Student: What is the target, and where does the binder sit on it?

Tutor: It is a glutaredoxin domain-containing protein from Methanomicrobiales, possibly just one domain of it. The site spans loops and helices and mixes acidic side chains with hydrophobic ones. All structures and binding effects here are computed, not measured.

Student: Here is the target sequence: MAEVIVYSQKEHPQCEELKGVLREQGVSYREINIHNPEAVIALKEQGCTALEPPVISVRSGNRIQNVLTNDDLFWDGTLIREAVLDLAGKTSSVIT

And here is the starting nanobody: QVQLQESGGGLVQPGGSLRLSCSASGSGVSKADFGWYRQALGKQRELVANIALSGITAYIDSVKGRFTISRDNAKNMVYLQMNSLKPEDTAVYFCNARERSGSPGRERPEYWGQGTQVTVSS

Numbering runs sequentially along each chain, with no antibody scheme. How do the two meet?

Tutor: Binder D33, Y37, L47 and N50 surround target W75, while CDR2 lies against target E82 and A83. In CDR3, binder R98, R100 and R108 form salt bridges with target D76, D72 and D71, respectively.

Student: What does S101R/P104S do in the binder's CDR3?

Tutor: It is predicted to be beneficial, making this variant the current lead. Binder S101 offered only a backbone hydrogen bond to target D71. Arginine keeps that, adds a salt bridge to D71, hydrogen-bonds to target N70 and leans on target E52. Binder S104 gives up the proline's contacts with target A50, L51 and E52. Binder K64 also loses its salt bridge to target E82, and binder G105 its backbone bond to E52. A positive charge in this acidic patch plausibly outweighs those losses, though the substitutions are not separated.

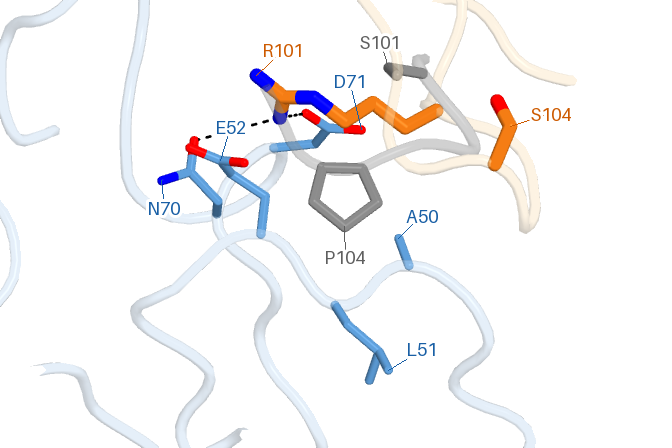
S101R/P104S near target A50, L51, E52, N70 and D71, with old side chains gray, new ones orange and target residues blue. In every panel, a dashed line is a polar contact in that particular model; the text follows the consensus of the predictions, so the two can differ.

Student: And A52L, in CDR2?

Tutor: This one is predicted to be strongly beneficial and joins the current lead. The binder's alanine had no lasting contact, whereas leucine reaches target D72, W75 and I80. As the only substitution, it earns the credit. It probably fills vacant space beside the hydrophobic tryptophan and isoleucine.

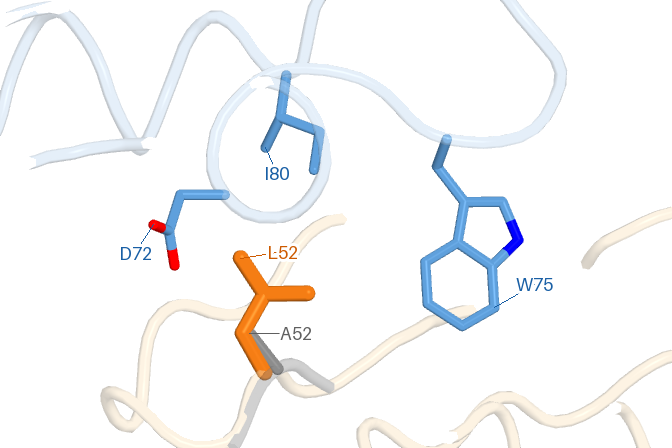
A52L with target D72, W75 and I80.

Student: What about D33M/G35F in CDR1?

Tutor: The pair is predicted to be strongly deleterious. In the current lead, binder D33 rests against target W75 and binder G35 just grazes it. The variant cannot be placed reliably, so there are no new contacts to interpret. Phenylalanine may crowd a spot that glycine leaves open, but methionine could contribute too.

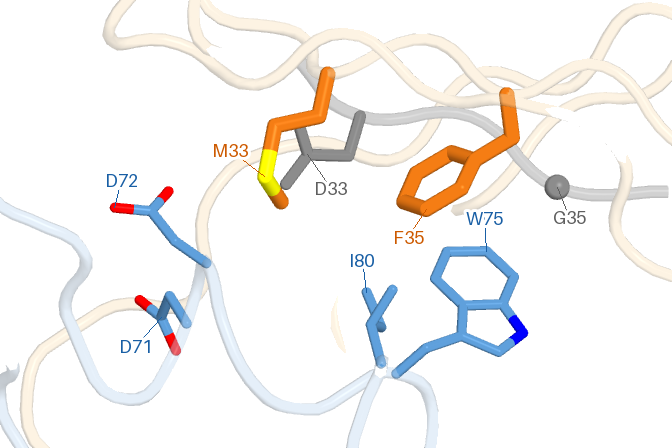
D33M/G35F with target D71, D72, W75 and I80.

Student: How does F34Y/R108H fare?

Tutor: It is predicted to be deleterious. Binder position 34, in CDR1, only brushes target W75 with either ring. In CDR3, H108 still touches target D71 and hydrogen-bonds to it, but the arginine's salt bridge is gone. Binder E110 also comes near the like-charged target D76. A mostly uncharged histidine is probably a poorer partner for aspartate.

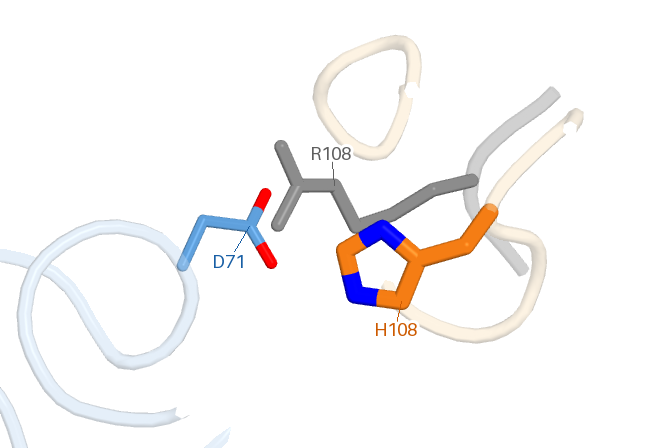
R108H beside target D71.

Student: What happens with I56Y/R100H?

Tutor: Together they are predicted to be strongly deleterious. Binder I56, in CDR2, lay along target E82, A83 and D86, while binder R100 touched target D71 and paired with D72. No dependable binding arrangement emerges for the variant. Either the bulkier ring on the helix or the lost charge could be responsible.

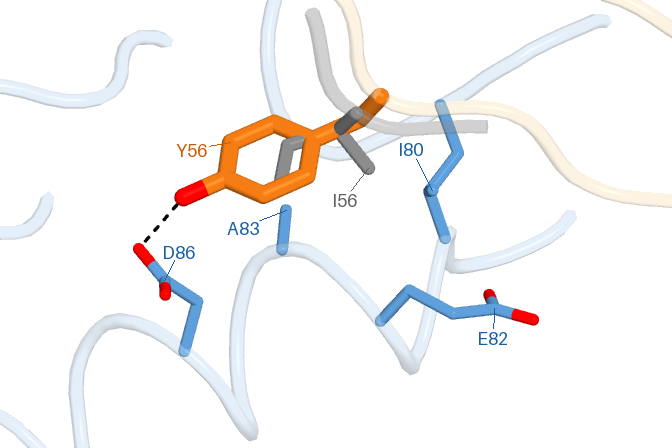
I56Y with target I80, E82, A83 and D86.

Student: And E99N/G102T in CDR3?

Tutor: This variant is predicted to be beneficial and becomes the current lead. Binder position 99 has no sustained contact before or after, and 102 still only skims target T49 and A50. The changes lie nearby: binder S104 gains contact with target L51, binder G105 regains its backbone bond to target E52, and binder R108 hydrogen-bonds to the backbone of target D71. Binder S103 eases away from target T49. The loop may settle differently, and shedding a negative charge may suit this acidic site.

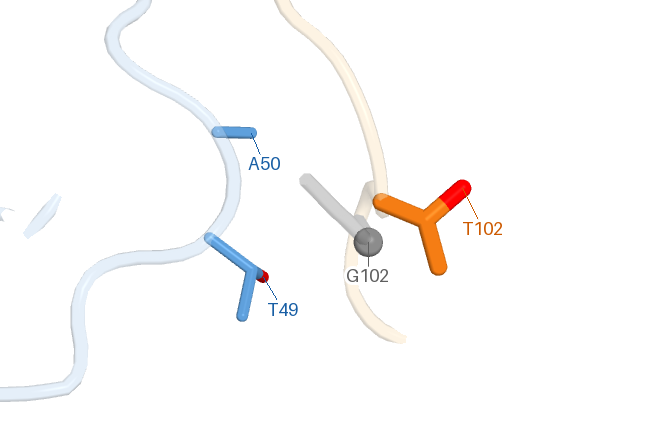
G102T near target T49 and A50.

Student: What does G35R/R98G do?

Tutor: It is predicted to be highly deleterious, leaving the binder's placement uncertain. Binder R98 lay against target W75 and formed a salt bridge with D76, neither of which a glycine can reproduce. An arginine at binder position 35 apparently cannot stand in, and may itself crowd W75.

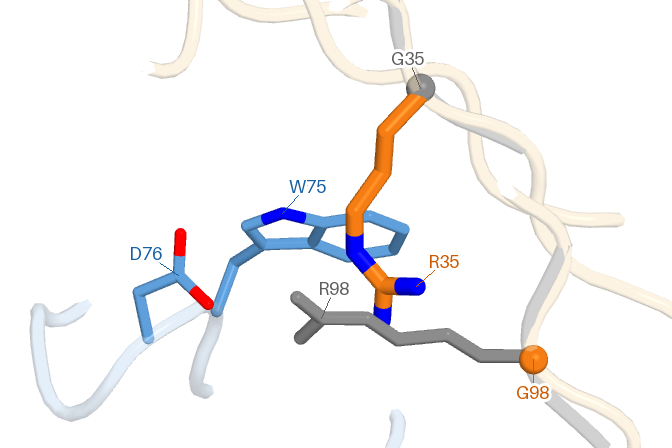
R98G/G35R by target W75 and D76, with the variant laid onto the earlier design's pose.

Student: What about D33E/T102L?

Tutor: That combination is predicted to be deleterious. Binder E33 keeps the contact with target W75, but the longer side chain brings its negative charge near target D72, and binder L52 loses touch with D72. Binder L102 only grazes target A50, no longer T49. Charge repulsion is a reasonable, though unisolated, explanation.

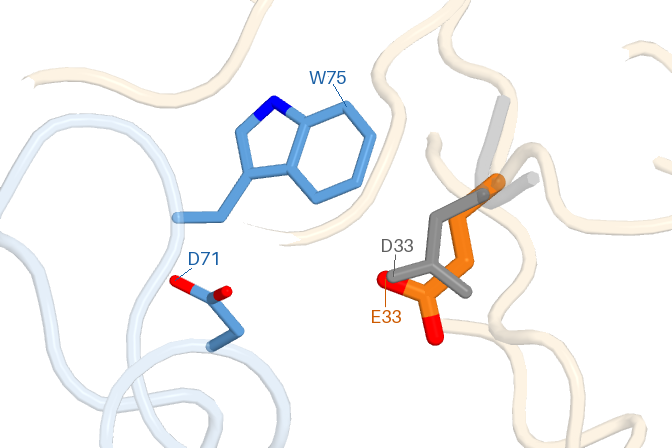
D33E with target D71 and W75.

Student: How about R98K/S104R?

Tutor: The effect is predicted to be neutral, so the current lead stays. Binder K98 preserves both the contact with target W75 and the salt bridge to D76, suggesting that lysine can do this job. Binder R104 keeps the serine's contacts with target L51 and E52, reaches P53, hydrogen-bonds to target Q9 and H35, and makes a backbone bond with target A50. These additions bring no net gain, perhaps partly because binder E110 approaches target D76.

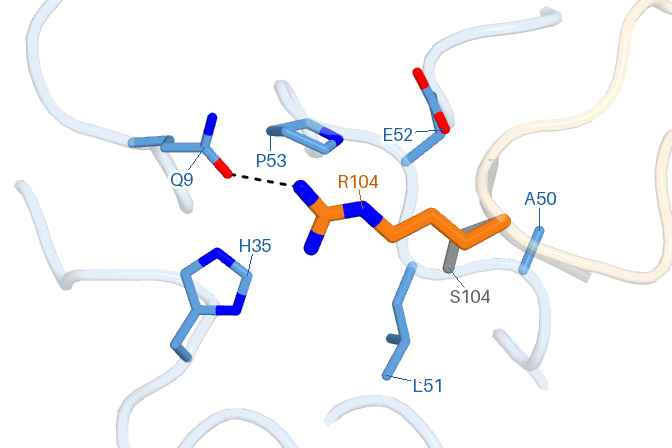
S104R with target Q9, H35, A50, L51, E52 and P53.

Student: And R98F/S103M?

Tutor: It is predicted to be strongly deleterious, and the modelled complex is too uncertain to read. Phenylalanine at binder position 98 could in principle stack on target W75, but cannot form a salt bridge with D76. Binder S103 had only glancing contact with target T49 and A50, so I suspect the lost charge, without excluding the methionine.

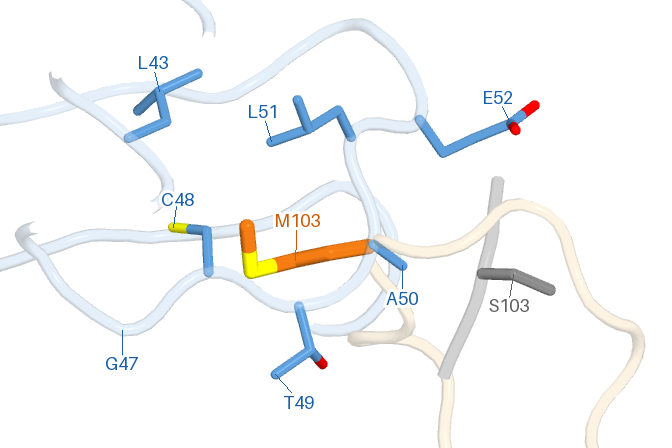
S103M near target L43 and G47 through E52, with the variant laid onto the earlier design's pose.

Student: What comes of R101N/G105S?

Tutor: This pair is predicted to be strongly deleterious. In the current lead, binder R101 forms salt bridges with target E52 and D71 and a hydrogen bond with N70. Asparagine retains only the backbone bond to D71. Binder S105 lacks the glycine's backbone bond to target E52, and binder S104 slips off target L51. Both substitutions remove contacts, so both may matter.

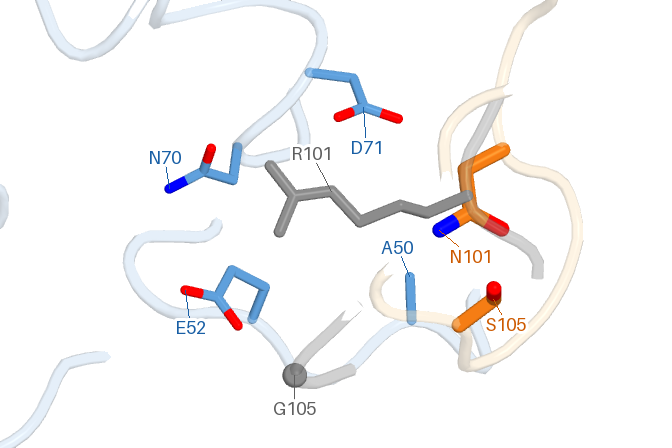
R101N/G105S with target A50, E52, N70 and D71.

Student: What about S103D/R108L?

Tutor: It is predicted to be deleterious. Binder L108 still touches target D71 but loses the salt bridge and hydrogen bond, echoing the charge loss with histidine. Binder D103 remains peripheral, near target T49 and A50. Binder T102 gains a backbone bond to T49, but binder D33 nears target D72 while binder L52 leaves it. A more negative binder probably suits this surface less well.

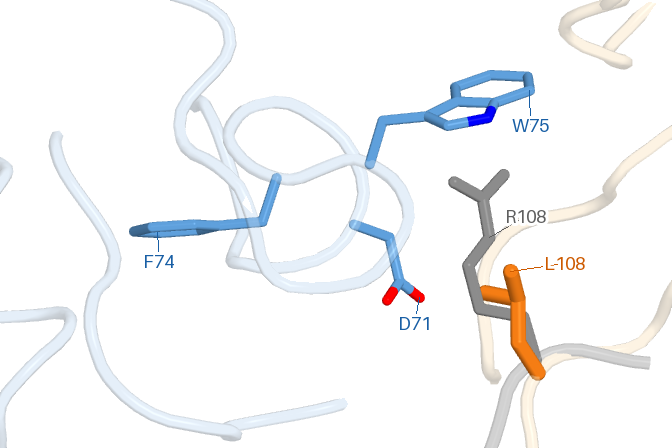
R108L with target D71, F74 and W75.

Student: And R101P/S104R?

Tutor: The variant is predicted to be severely deleterious. Proline, with no charge or backbone NH, keeps none of binder R101's contacts, and the nanobody shifts. Binder R104 now makes backbone bonds with target G47 and T49 and lies against C48 and V67. Binder L52 leaves target D72, and binder G105 loses its bond to target E52. Since S104R was tolerated alongside R98K, proline is the likelier cause.

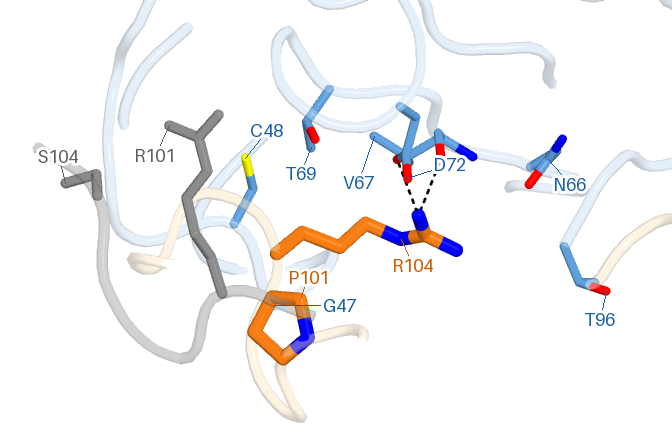
S104R/R101P with target G47, C48, N66, V67, T69, D72 and T96, the old binder laid onto the new pose.

Student: How does G35F/R98Y do?

Tutor: It is predicted to be strongly deleterious, with no trustworthy placement. Tyrosine at binder position 98 can hydrogen-bond, but offers target D76 no positive charge. Phenylalanine again puts bulk where binder G35 sat close to target W75. Either might be enough.

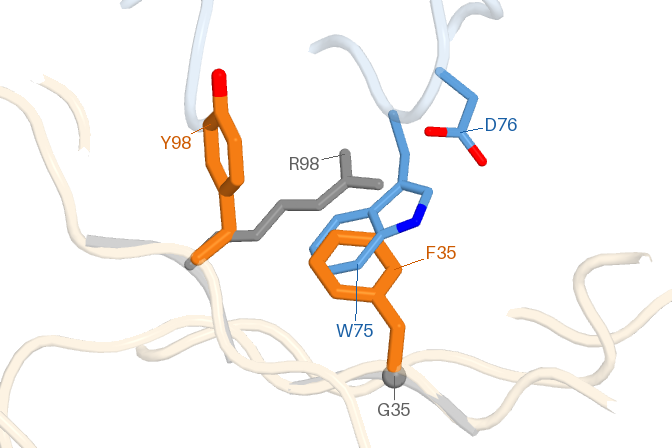
R98Y/G35F by target W75 and D76, with the variant laid onto the earlier design's pose.

Student: What about A58S/S104R?

Tutor: This is predicted to be neutral and is not carried forward. Binder position 58, in CDR2, only skims target I80 and E82 as either residue. Binder R104 again adds bonds to target Q9, H35 and A50 and contact with P53. Added contacts at this edge do not seem to translate into stronger predicted binding.

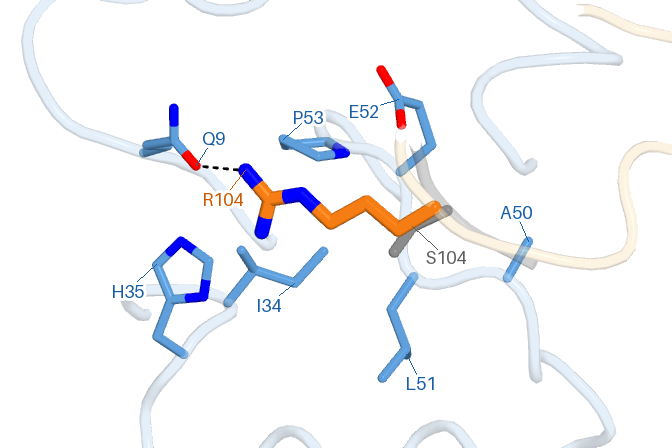
S104R with target Q9, I34, H35, A50, L51, E52 and P53.

Student: And G35T/R98Q?

Tutor: These substitutions are predicted to be strongly deleterious, and the binding arrangement is unresolved. Glutamine at binder position 98 is long and polar but cannot replace the salt bridge to target D76. Threonine at binder position 35 is modest in size, yet adds a branched side chain near target W75. Their effects cannot be separated.

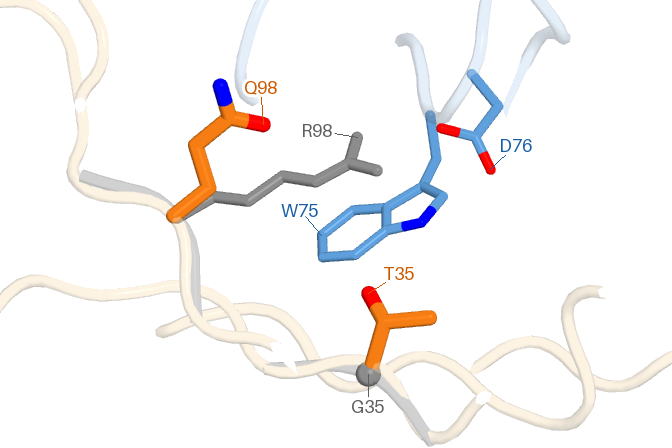
R98Q/G35T by target W75 and D76, with the variant laid onto the earlier design's pose.

Student: What does G35L/T57W do?

Tutor: It too is predicted to be strongly deleterious, with no reliable complex. Binder G35 had only marginal contact with target W75, as did binder T57, in CDR2, with target E82. Here binder R98 is intact, which strengthens the suspicion that position 35 has no room to spare, although the large tryptophan could also interfere.

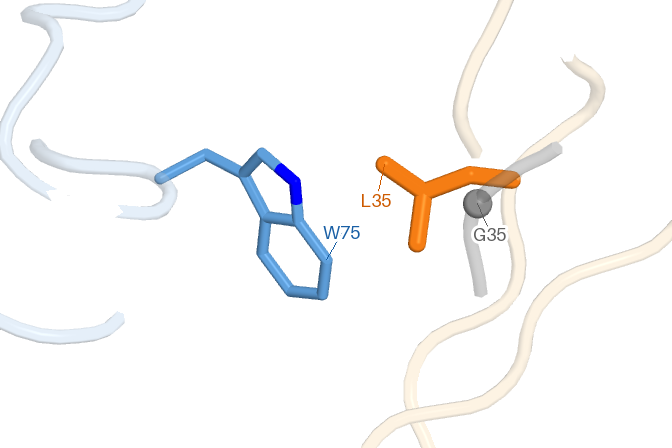
G35L beside target W75.

Student: Which design comes out best overall?

Tutor: The one carrying A52L/E99N/S101R/G102T/P104S. It is predicted to be far better than the start, with a confidently modelled interface.

Its sequence is: QVQLQESGGGLVQPGGSLRLSCSASGSGVSKADFGWYRQALGKQRELVANILLSGITAYIDSVKGRFTISRDNAKNMVYLQMNSLKPEDTAVYFCNARNRRTSSGRERPEYWGQGTQVTVSS

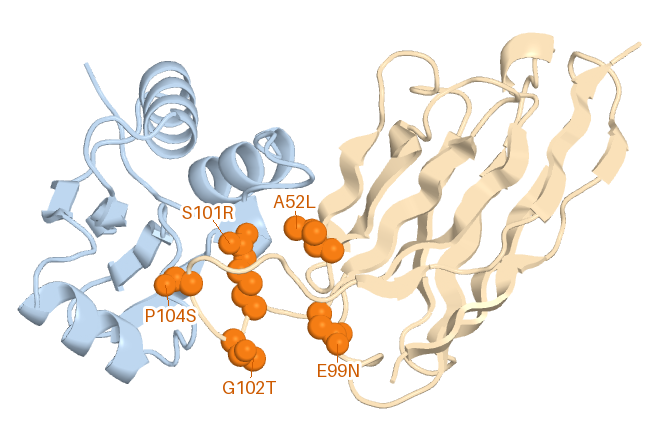
The whole final complex, target pale blue and binder pale orange, with side chains that differ from the start as orange spheres.

Student: So what does this target want from a binder?

Tutor: The predictions favor a snug pocket around target W75, formed by binder D33, Y37, L47, N50, L52 and R98. Leucine at 52, which also reaches target I80, is the clearest single gain, and binder I56 covers the neighboring helix.

They also favor positive charge against the target's acids: binder arginine or lysine at 98 for D76, and arginines at 100 for D72, at 101 for E52 and D71, and at 108 for D71. Binder glycines at 35 and 105 look worth keeping, while 104 accepts serine or arginine.

The predictions argue against removing those positive charges, adding a side chain at 35, placing proline at 101 or extending an acid toward target D72. Those warnings all come from paired substitutions, so each is an inference, firmest where the pattern recurs.